# Substitutions in a minibinder designed against the peroxide-responsive repressor PerR

The target was the peroxide-responsive repressor PerR from Chloroflexota.

Target sequence: MRKNTISKDERVKDFVQGLQQAGLRVTSGRLAICRLLAQSTKHPTATYVYERLHTDFPVLSLATVYNTLNTLLALGLVGEIGDVGNHQRHYDPNSNLHANLVCTNCHQIRDLEDSDLHMVRRRIAQRSGYQLRGARLVFYGVCPKCAGKRKP

Starting binder sequence: GITISDIIKIIKKQIKEYIYELIDNIKAAKKFIKEAKAQLRKLRKMKDPRDYFSRRQKRGKMYDYRRIIRFDRRDIKQWIRIIIILLLLLLL

Modelled complex:
Amino acid sequence: MRKNTISKDERVKDFVQGLQQAGLRVTSGRLAICRLLAQSTKHPTATYVYERLHTDFPVLSLATVYNTLNTLLALGLVGEIGDVGNHQRHYDPNSNLHANLVCTNCHQIRDLEDSDLHMVRRRIAQRSGYQLRGARLVFYGVCPKCAGKRKP
Amino acid sequence: GITISDIIKIIKKQIKEYIYELIDNIKAAKKFIKEAKAQLRKLRKMKDPRDYFSRRQKRGKMYDYRRIIRFDRRDIKQWIRIIIILLLLLLL
């Protein structure tokens, strides 16, 4: 039994409710954006989302894609990784506590979940007195594949 | 029963609703173009950050704004043409 399938449906509902609360009408195109984000294990750009959906939703503009993504970002429902060296901003639909690992050589983005991250979050909350509502943790380095190219 | 006149009224109502949606899309796209142009001017005036990744973030935002301007201008032209065609259909 995979819990990810159940949470994907709940993620779509969360996205739709968030857009409605922000005053946006959830058209078929915006619903498609929400479904694509909820199913994604990647870090899409706005252009990627637009190109994946444009053939099926030709009225969907790139500005609408940006408006939808940035509304979800402002609500904290998706994260932003920014430009990873490829001139494009990347979004992170994964709401679970994790780290993004960005290769500075090939620009690949990999997620890493680690129980130590939860411990760090708890310690920061205790030391600061904050009720933490989220975290963005991005590491920049060289991936194993690119590091292997430098062997003697 | 349902008359031919009733069917025509339903079709014309659907066409009017779609025209309003296209008009709303044009308004939103014009707003986004204006905002994108303003943001590009702001980013071009900023001194490049010393940090490598902050420079890449700036470039990524500039790229996004340029694409919004380019794509939304194209979409606006296409949506205006569709509106004209749909308005002509309402005269029938």

All structures and binding effects described here were computed, and none was measured.

## Design 1: p.Asn25Val/p.Asp64Gln

Combining p.Asn25Val in the binder's first helix with p.Asp64Gln in its second left predicted binding about the same. Neither this design nor the starting binder could be placed reliably on the target, so there were no contacts to interpret. The starting binder remained the parent.

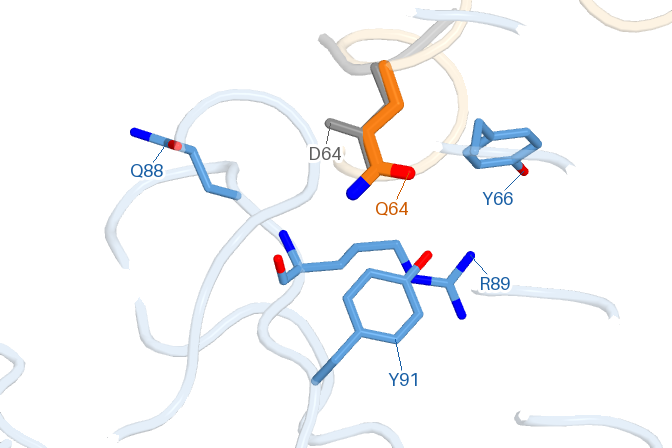
Binder p.Asp64Gln near target Tyr66, Gln88, Arg89 and Tyr91, with the old side chain in gray, the new one in orange and target residues in blue. Each close-up shows one of several predicted models, with close polar atoms joined by dashes; some don't hold up in repeat predictions, and the text doesn't count them.

## Design 2: p.Asn25Ala

The first-helix substitution p.Asn25Ala gave a better predicted binder. The complex now had a defined arrangement, in which binder Ala25 rested against target Val59. Alanine favors helices more than asparagine does, and its methyl group may have suited this nonpolar spot. The earlier valine was also nonpolar, but it was branched and came with another substitution. This design became the parent.

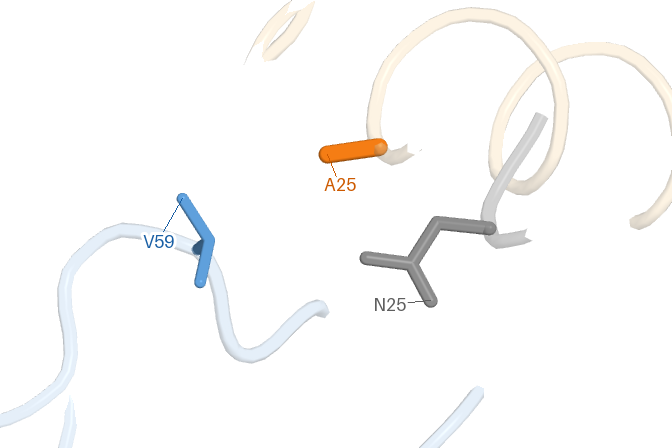
Binder p.Asn25Ala beside target Val59.

## Design 3: p.Asp64Trp

Predicted binding was much weaker with p.Asp64Trp. In the parent, binder Asp64 lay against target Tyr66, hydrogen-bonded to it and formed a salt bridge with target Arg89. With tryptophan, the binder had no dependable placement, probably because a bulky, neutral ring could not reproduce those polar interactions. The parent was kept.

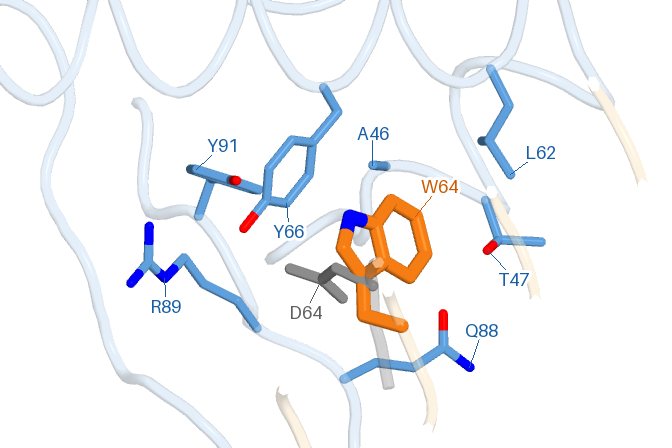
Binder p.Asp64Trp among target residues including Leu62, Tyr66, Gln88 and Arg89.

## Design 4: p.Ile68Tyr/p.Asp75Phe

The second-helix pair p.Ile68Tyr/p.Asp75Phe produced a predicted loss and was dropped. Binder Ile68 had nestled against target Leu62, Ala63 and Tyr66, while binder Asp75 had hydrogen-bonded to target Tyr50. After the substitutions, the binding geometry was uncertain. Tyrosine may have crowded the isoleucine's site, and phenylalanine could not supply the hydrogen bond, but their effects were not separated.

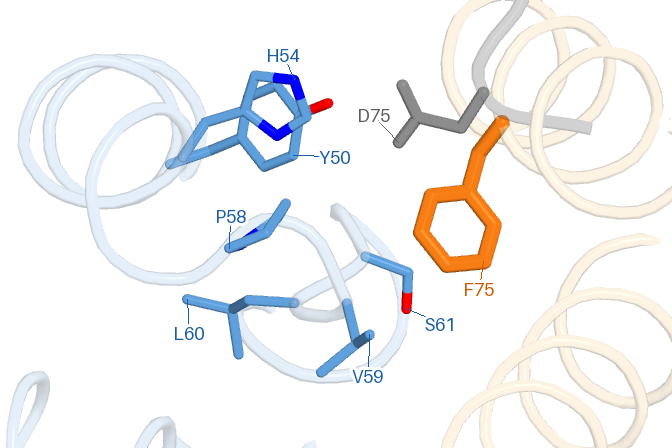
Binder p.Asp75Phe with target Tyr50, His54 and the Pro58 to Ser61 loop.

## Design 5: p.Phe71Arg

The design carrying p.Phe71Arg, in the second helix, was a poorer predicted binder. Binder Phe71 had leaned on target Tyr50 and Leu62, whereas arginine formed a salt bridge with target Glu51. The new charge pair apparently did not make up for the lost hydrophobic packing, and Phe71 was retained.

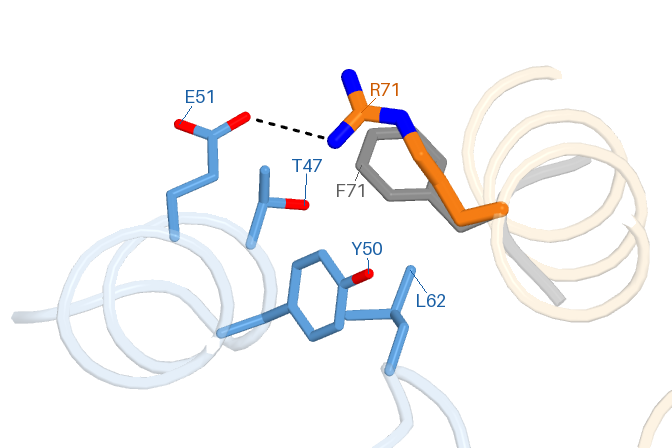
Binder p.Phe71Arg with target Thr47, Tyr50, Glu51 and Leu62.

## Design 6: p.Arg74Tyr

A large predicted loss followed p.Arg74Tyr, one turn farther along the helix. Binder Arg74 had hydrogen-bonded to target Tyr50, and the variant could not be positioned with any certainty. A rigid aromatic side chain may have been unable to mimic arginine's long, flexible reach. The parent was unchanged.

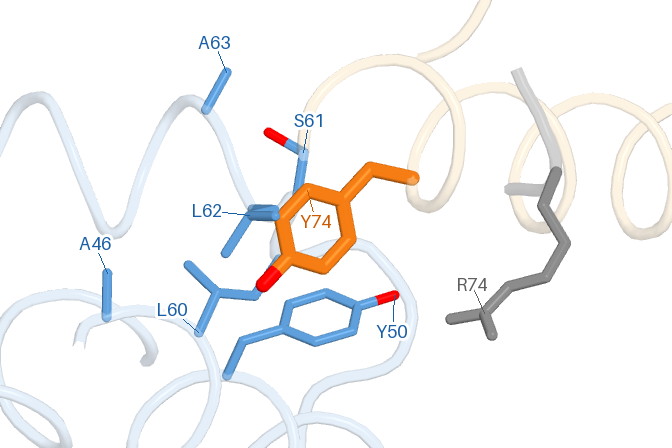
Binder p.Arg74Tyr, laid onto the parent's pose, near target Tyr50, Leu60 and Leu62.

## Design 7: p.Asp64Val

With p.Asp64Val, the design was expected to be a weaker binder, and it was not carried forward. Valine could offer neither the hydrogen bond to target Tyr66 nor the salt bridge to target Arg89, and no reliable complex emerged. Since both small and large hydrophobic residues fell short of this parent, bulk alone was an unlikely explanation, and the carboxylate itself probably mattered. The earlier glutamine revealed little, as its parent already lacked a defined interface.

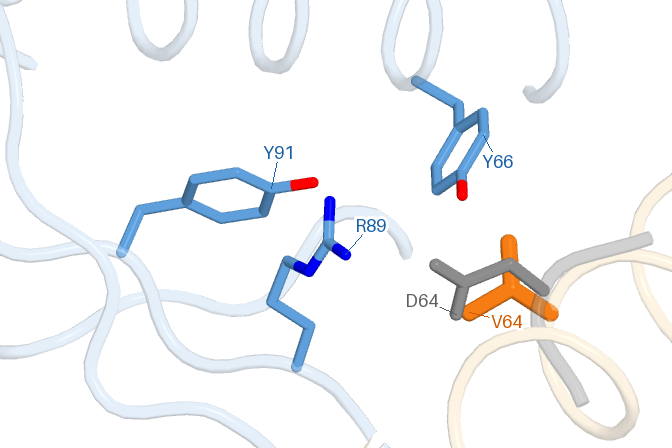
Binder p.Asp64Val with target Tyr66, Arg89 and Tyr91.

## Design 8: p.Arg56Leu

Predicted binding was much stronger with the second-helix substitution p.Arg56Leu. Binder Arg56 had hydrogen-bonded to the backbone of target Asp83, whereas leucine lay along the target loop at Asp83, Val84 and Gly85. Neighboring binder Gln57 gained contact with target Gly82 and its own hydrogen bond to the Asp83 backbone, and binder Asp64 added packing against target Arg89. Binder Tyr63 lost contact with target Gln88, and binder Arg67 lost a hydrogen bond to target Thr47.

Leucine seemed to cover the loop's nonpolar surface while glutamine took over the backbone bonding. This design became the parent.

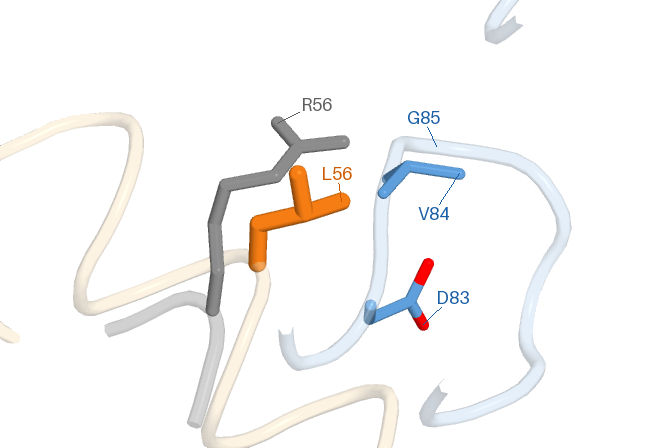
Binder p.Arg56Leu beside target Asp83, Val84 and Gly85.

## Design 9: p.Asp72Asn

The second-helix substitution p.Asp72Asn yielded a far poorer predicted binder. Binder Asp72 had hydrogen-bonded to the backbone of target Leu62, but with asparagine the binder's placement became unreliable. Leu62 lies at the start of a target helix, where exposed backbone NH groups tend to favor a negative charge, which may explain why a neutral amide of similar size did not suffice. Asp72 was kept.

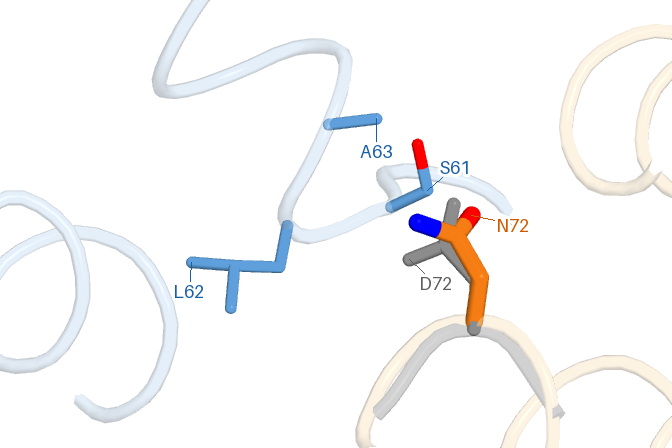
Binder p.Asp72Asn, superimposed on the parent's pose, with target Ser61, Leu62 and Ala63.

## Design 10: p.Phe53Leu

Introducing p.Phe53Leu early in the second helix caused a large predicted loss. Like phenylalanine, leucine touched target Tyr140, but binder Leu56 lost target Val84, and binder Gln57 lost target Gly82 and its bond to the Asp83 backbone. Binder Tyr63 and Arg67 regained their earlier contacts with target Gln88 and Thr47, respectively. This suggested that the ring had helped hold the helix against the target loop. The parent was retained.

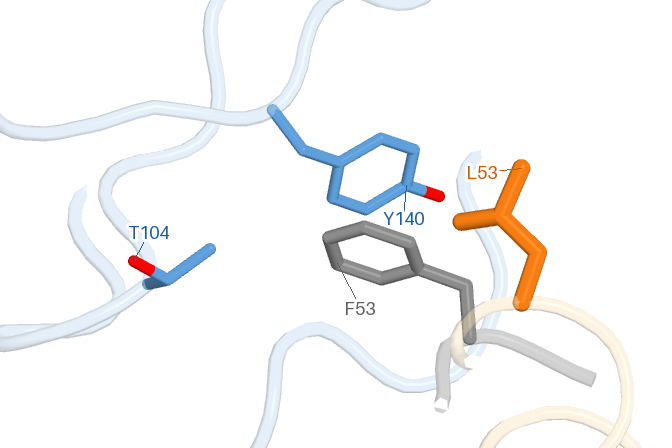
Binder p.Phe53Leu with target Thr104 and Tyr140.

## Design 11: p.Phe53Tyr/p.Lys61Ala

Predicted binding was essentially unchanged by p.Phe53Tyr/p.Lys61Ala, both in the second helix, so the parent stayed. Binder Tyr53 preserved the contact with target Tyr140. Binder Lys61 had rested on target Arg89, which alanine only grazed. Another aromatic ring thus appeared acceptable and the lysine dispensable, although opposing effects could have cancelled.

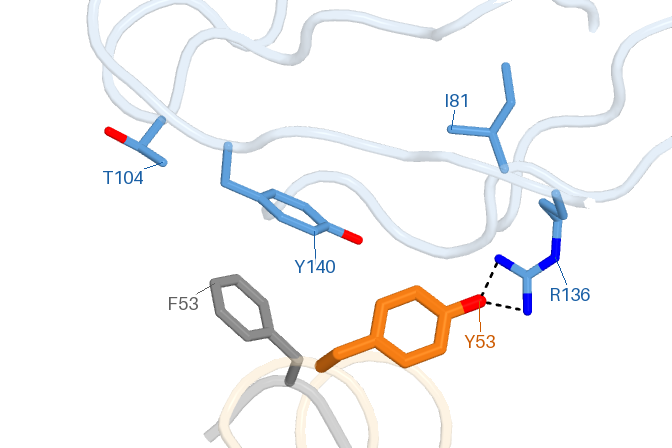
Binder p.Phe53Tyr with target Ile81, Thr104, Arg136 and Tyr140.

## Design 12: p.Phe53Ile

The p.Phe53Ile design was expected to be a much weaker binder and was set aside. Isoleucine still reached target Tyr140, but the other contacts shifted just as they had with leucine, loosening the hold of binder Leu56 and Gln57 on the target loop. Taken together, the variants implied that binder position 53 needed an aromatic shape as well as hydrophobicity.

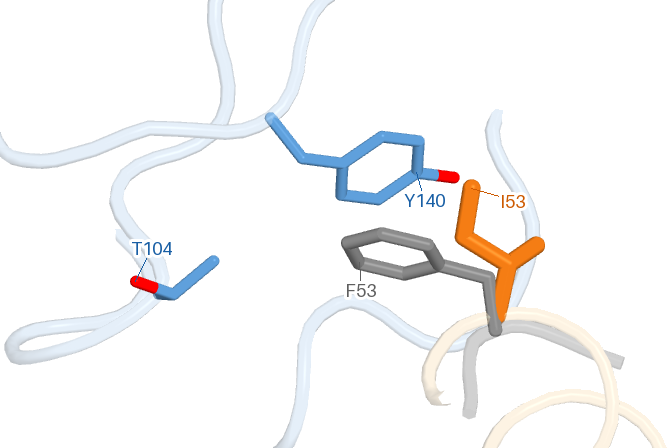
Binder p.Phe53Ile with target Thr104 and Tyr140.

## Design 13: p.Trp79Ile

Farther along the second helix, p.Trp79Ile weakened predicted binding. Binder Trp79 had covered target Val59 and hydrogen-bonded to the backbone of target Pro58. Isoleucine merely brushed Pro58, and binder Phe71 lost a contact with target Thr47. The indole's broad surface and NH donor, both absent from isoleucine, probably suited this loop. Trp79 was retained.

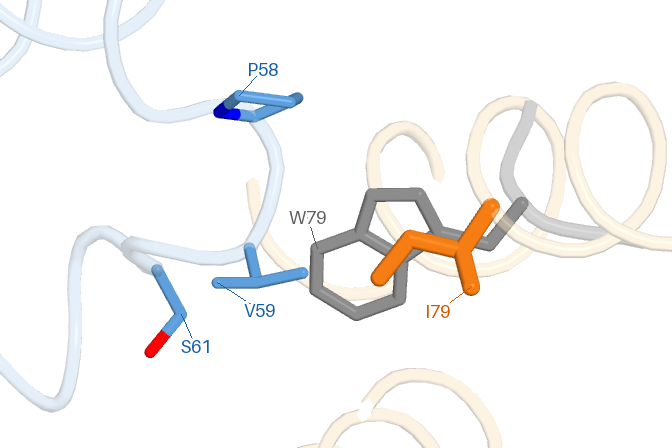
Binder p.Trp79Ile with target Pro58, Val59 and Ser61.

## Design 14: p.Phe71Glu

A far poorer predicted binder resulted from p.Phe71Glu. Binder Phe71 had contacted target Thr47, Tyr50 and Leu62, and glutamate kept only Tyr50 and Leu62. Binder Arg67 left target Gln88 and the His87 backbone for a salt bridge with target Glu51. Binder Asp72 gained a hydrogen bond to the backbone of target Ala63, while binder Ala25 lost target Val59.

As with arginine, a charged group seemed ill suited to this largely nonpolar patch, and repulsion from target Glu51 may have added to the cost. The parent was kept.

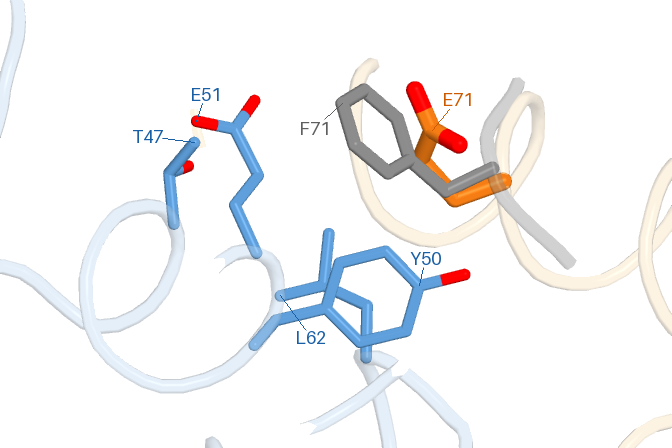
Binder p.Phe71Glu with target Thr47, Tyr50, Glu51 and Leu62.

## Design 15: p.Gln14Ala/p.Tyr18Phe

The first-helix pair p.Gln14Ala/p.Tyr18Phe brought a predicted gain and was adopted. Binder position 14 had no persistent target contact before or after. Binder Tyr18 had skimmed target Pro58, and Phe18 made similarly marginal contact with target Val59. Binder Asp72 gained a hydrogen bond to the backbone of target Ala63, while binder Ala25 and Arg67 lost contact with target Val59 and Gln88, respectively. These contacts did not clearly explain the gain, and neither substitution could be credited alone.

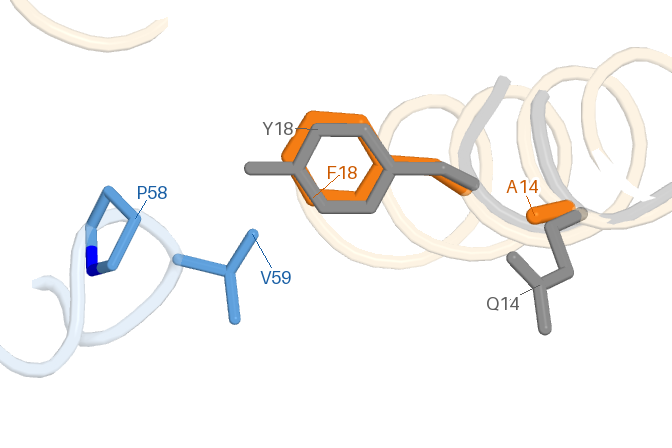
Binder p.Gln14Ala/p.Tyr18Phe with target Pro58 and Val59.

## The final design

Design 15 was the best overall. It carried p.Gln14Ala/p.Tyr18Phe/p.Asn25Ala/p.Arg56Leu, had a confidently modelled interface, and was expected to be a much stronger binder than the starting sequence.

Final binder sequence: GITISDIIKIIKKAIKEFIYELIDAIKAAKKFIKEAKAQLRKLRKMKDPRDYFSRLQKRGKMYDYRRIIRFDRRDIKQWIRIIIILLLLLLL

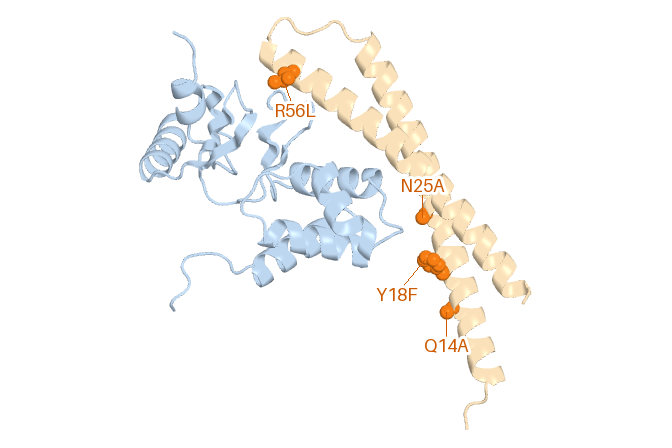
The whole final complex, with the target in pale blue, the binder in pale orange and the side chains that differ from the start as orange spheres.

## What the predictions favored

The binder's second helix carried most of the interface. Near its start, the predictions favored an aromatic ring at position 53 against target Tyr140, and leucine at 56 along target Asp83 to Gly85, with binder Gln57 bonding to that loop's backbone. Farther along, they favored phenylalanine at 71 over target Thr47, Tyr50 and Leu62, and tryptophan at 79 against target Pro58 and Val59.

The preferred polar residues on the binder were Asp64 for target Tyr66 and Arg89, Asp72 for the backbone of target Leu62 and Ala63, and Arg74 for target Tyr50. Binder Ile68 and Asp75 also appeared worth keeping, although they were only replaced together. In the first helix, the predictions favored a small alanine at 25 and, jointly, Ala14 and Phe18, despite their scant contact with the target in the final complex.

The predictions argued against aliphatic residues at binder position 53, hydrophobic residues at 64, either charge at 71, a neutral amide at 72, tyrosine at 74 and a smaller aliphatic side chain at 79.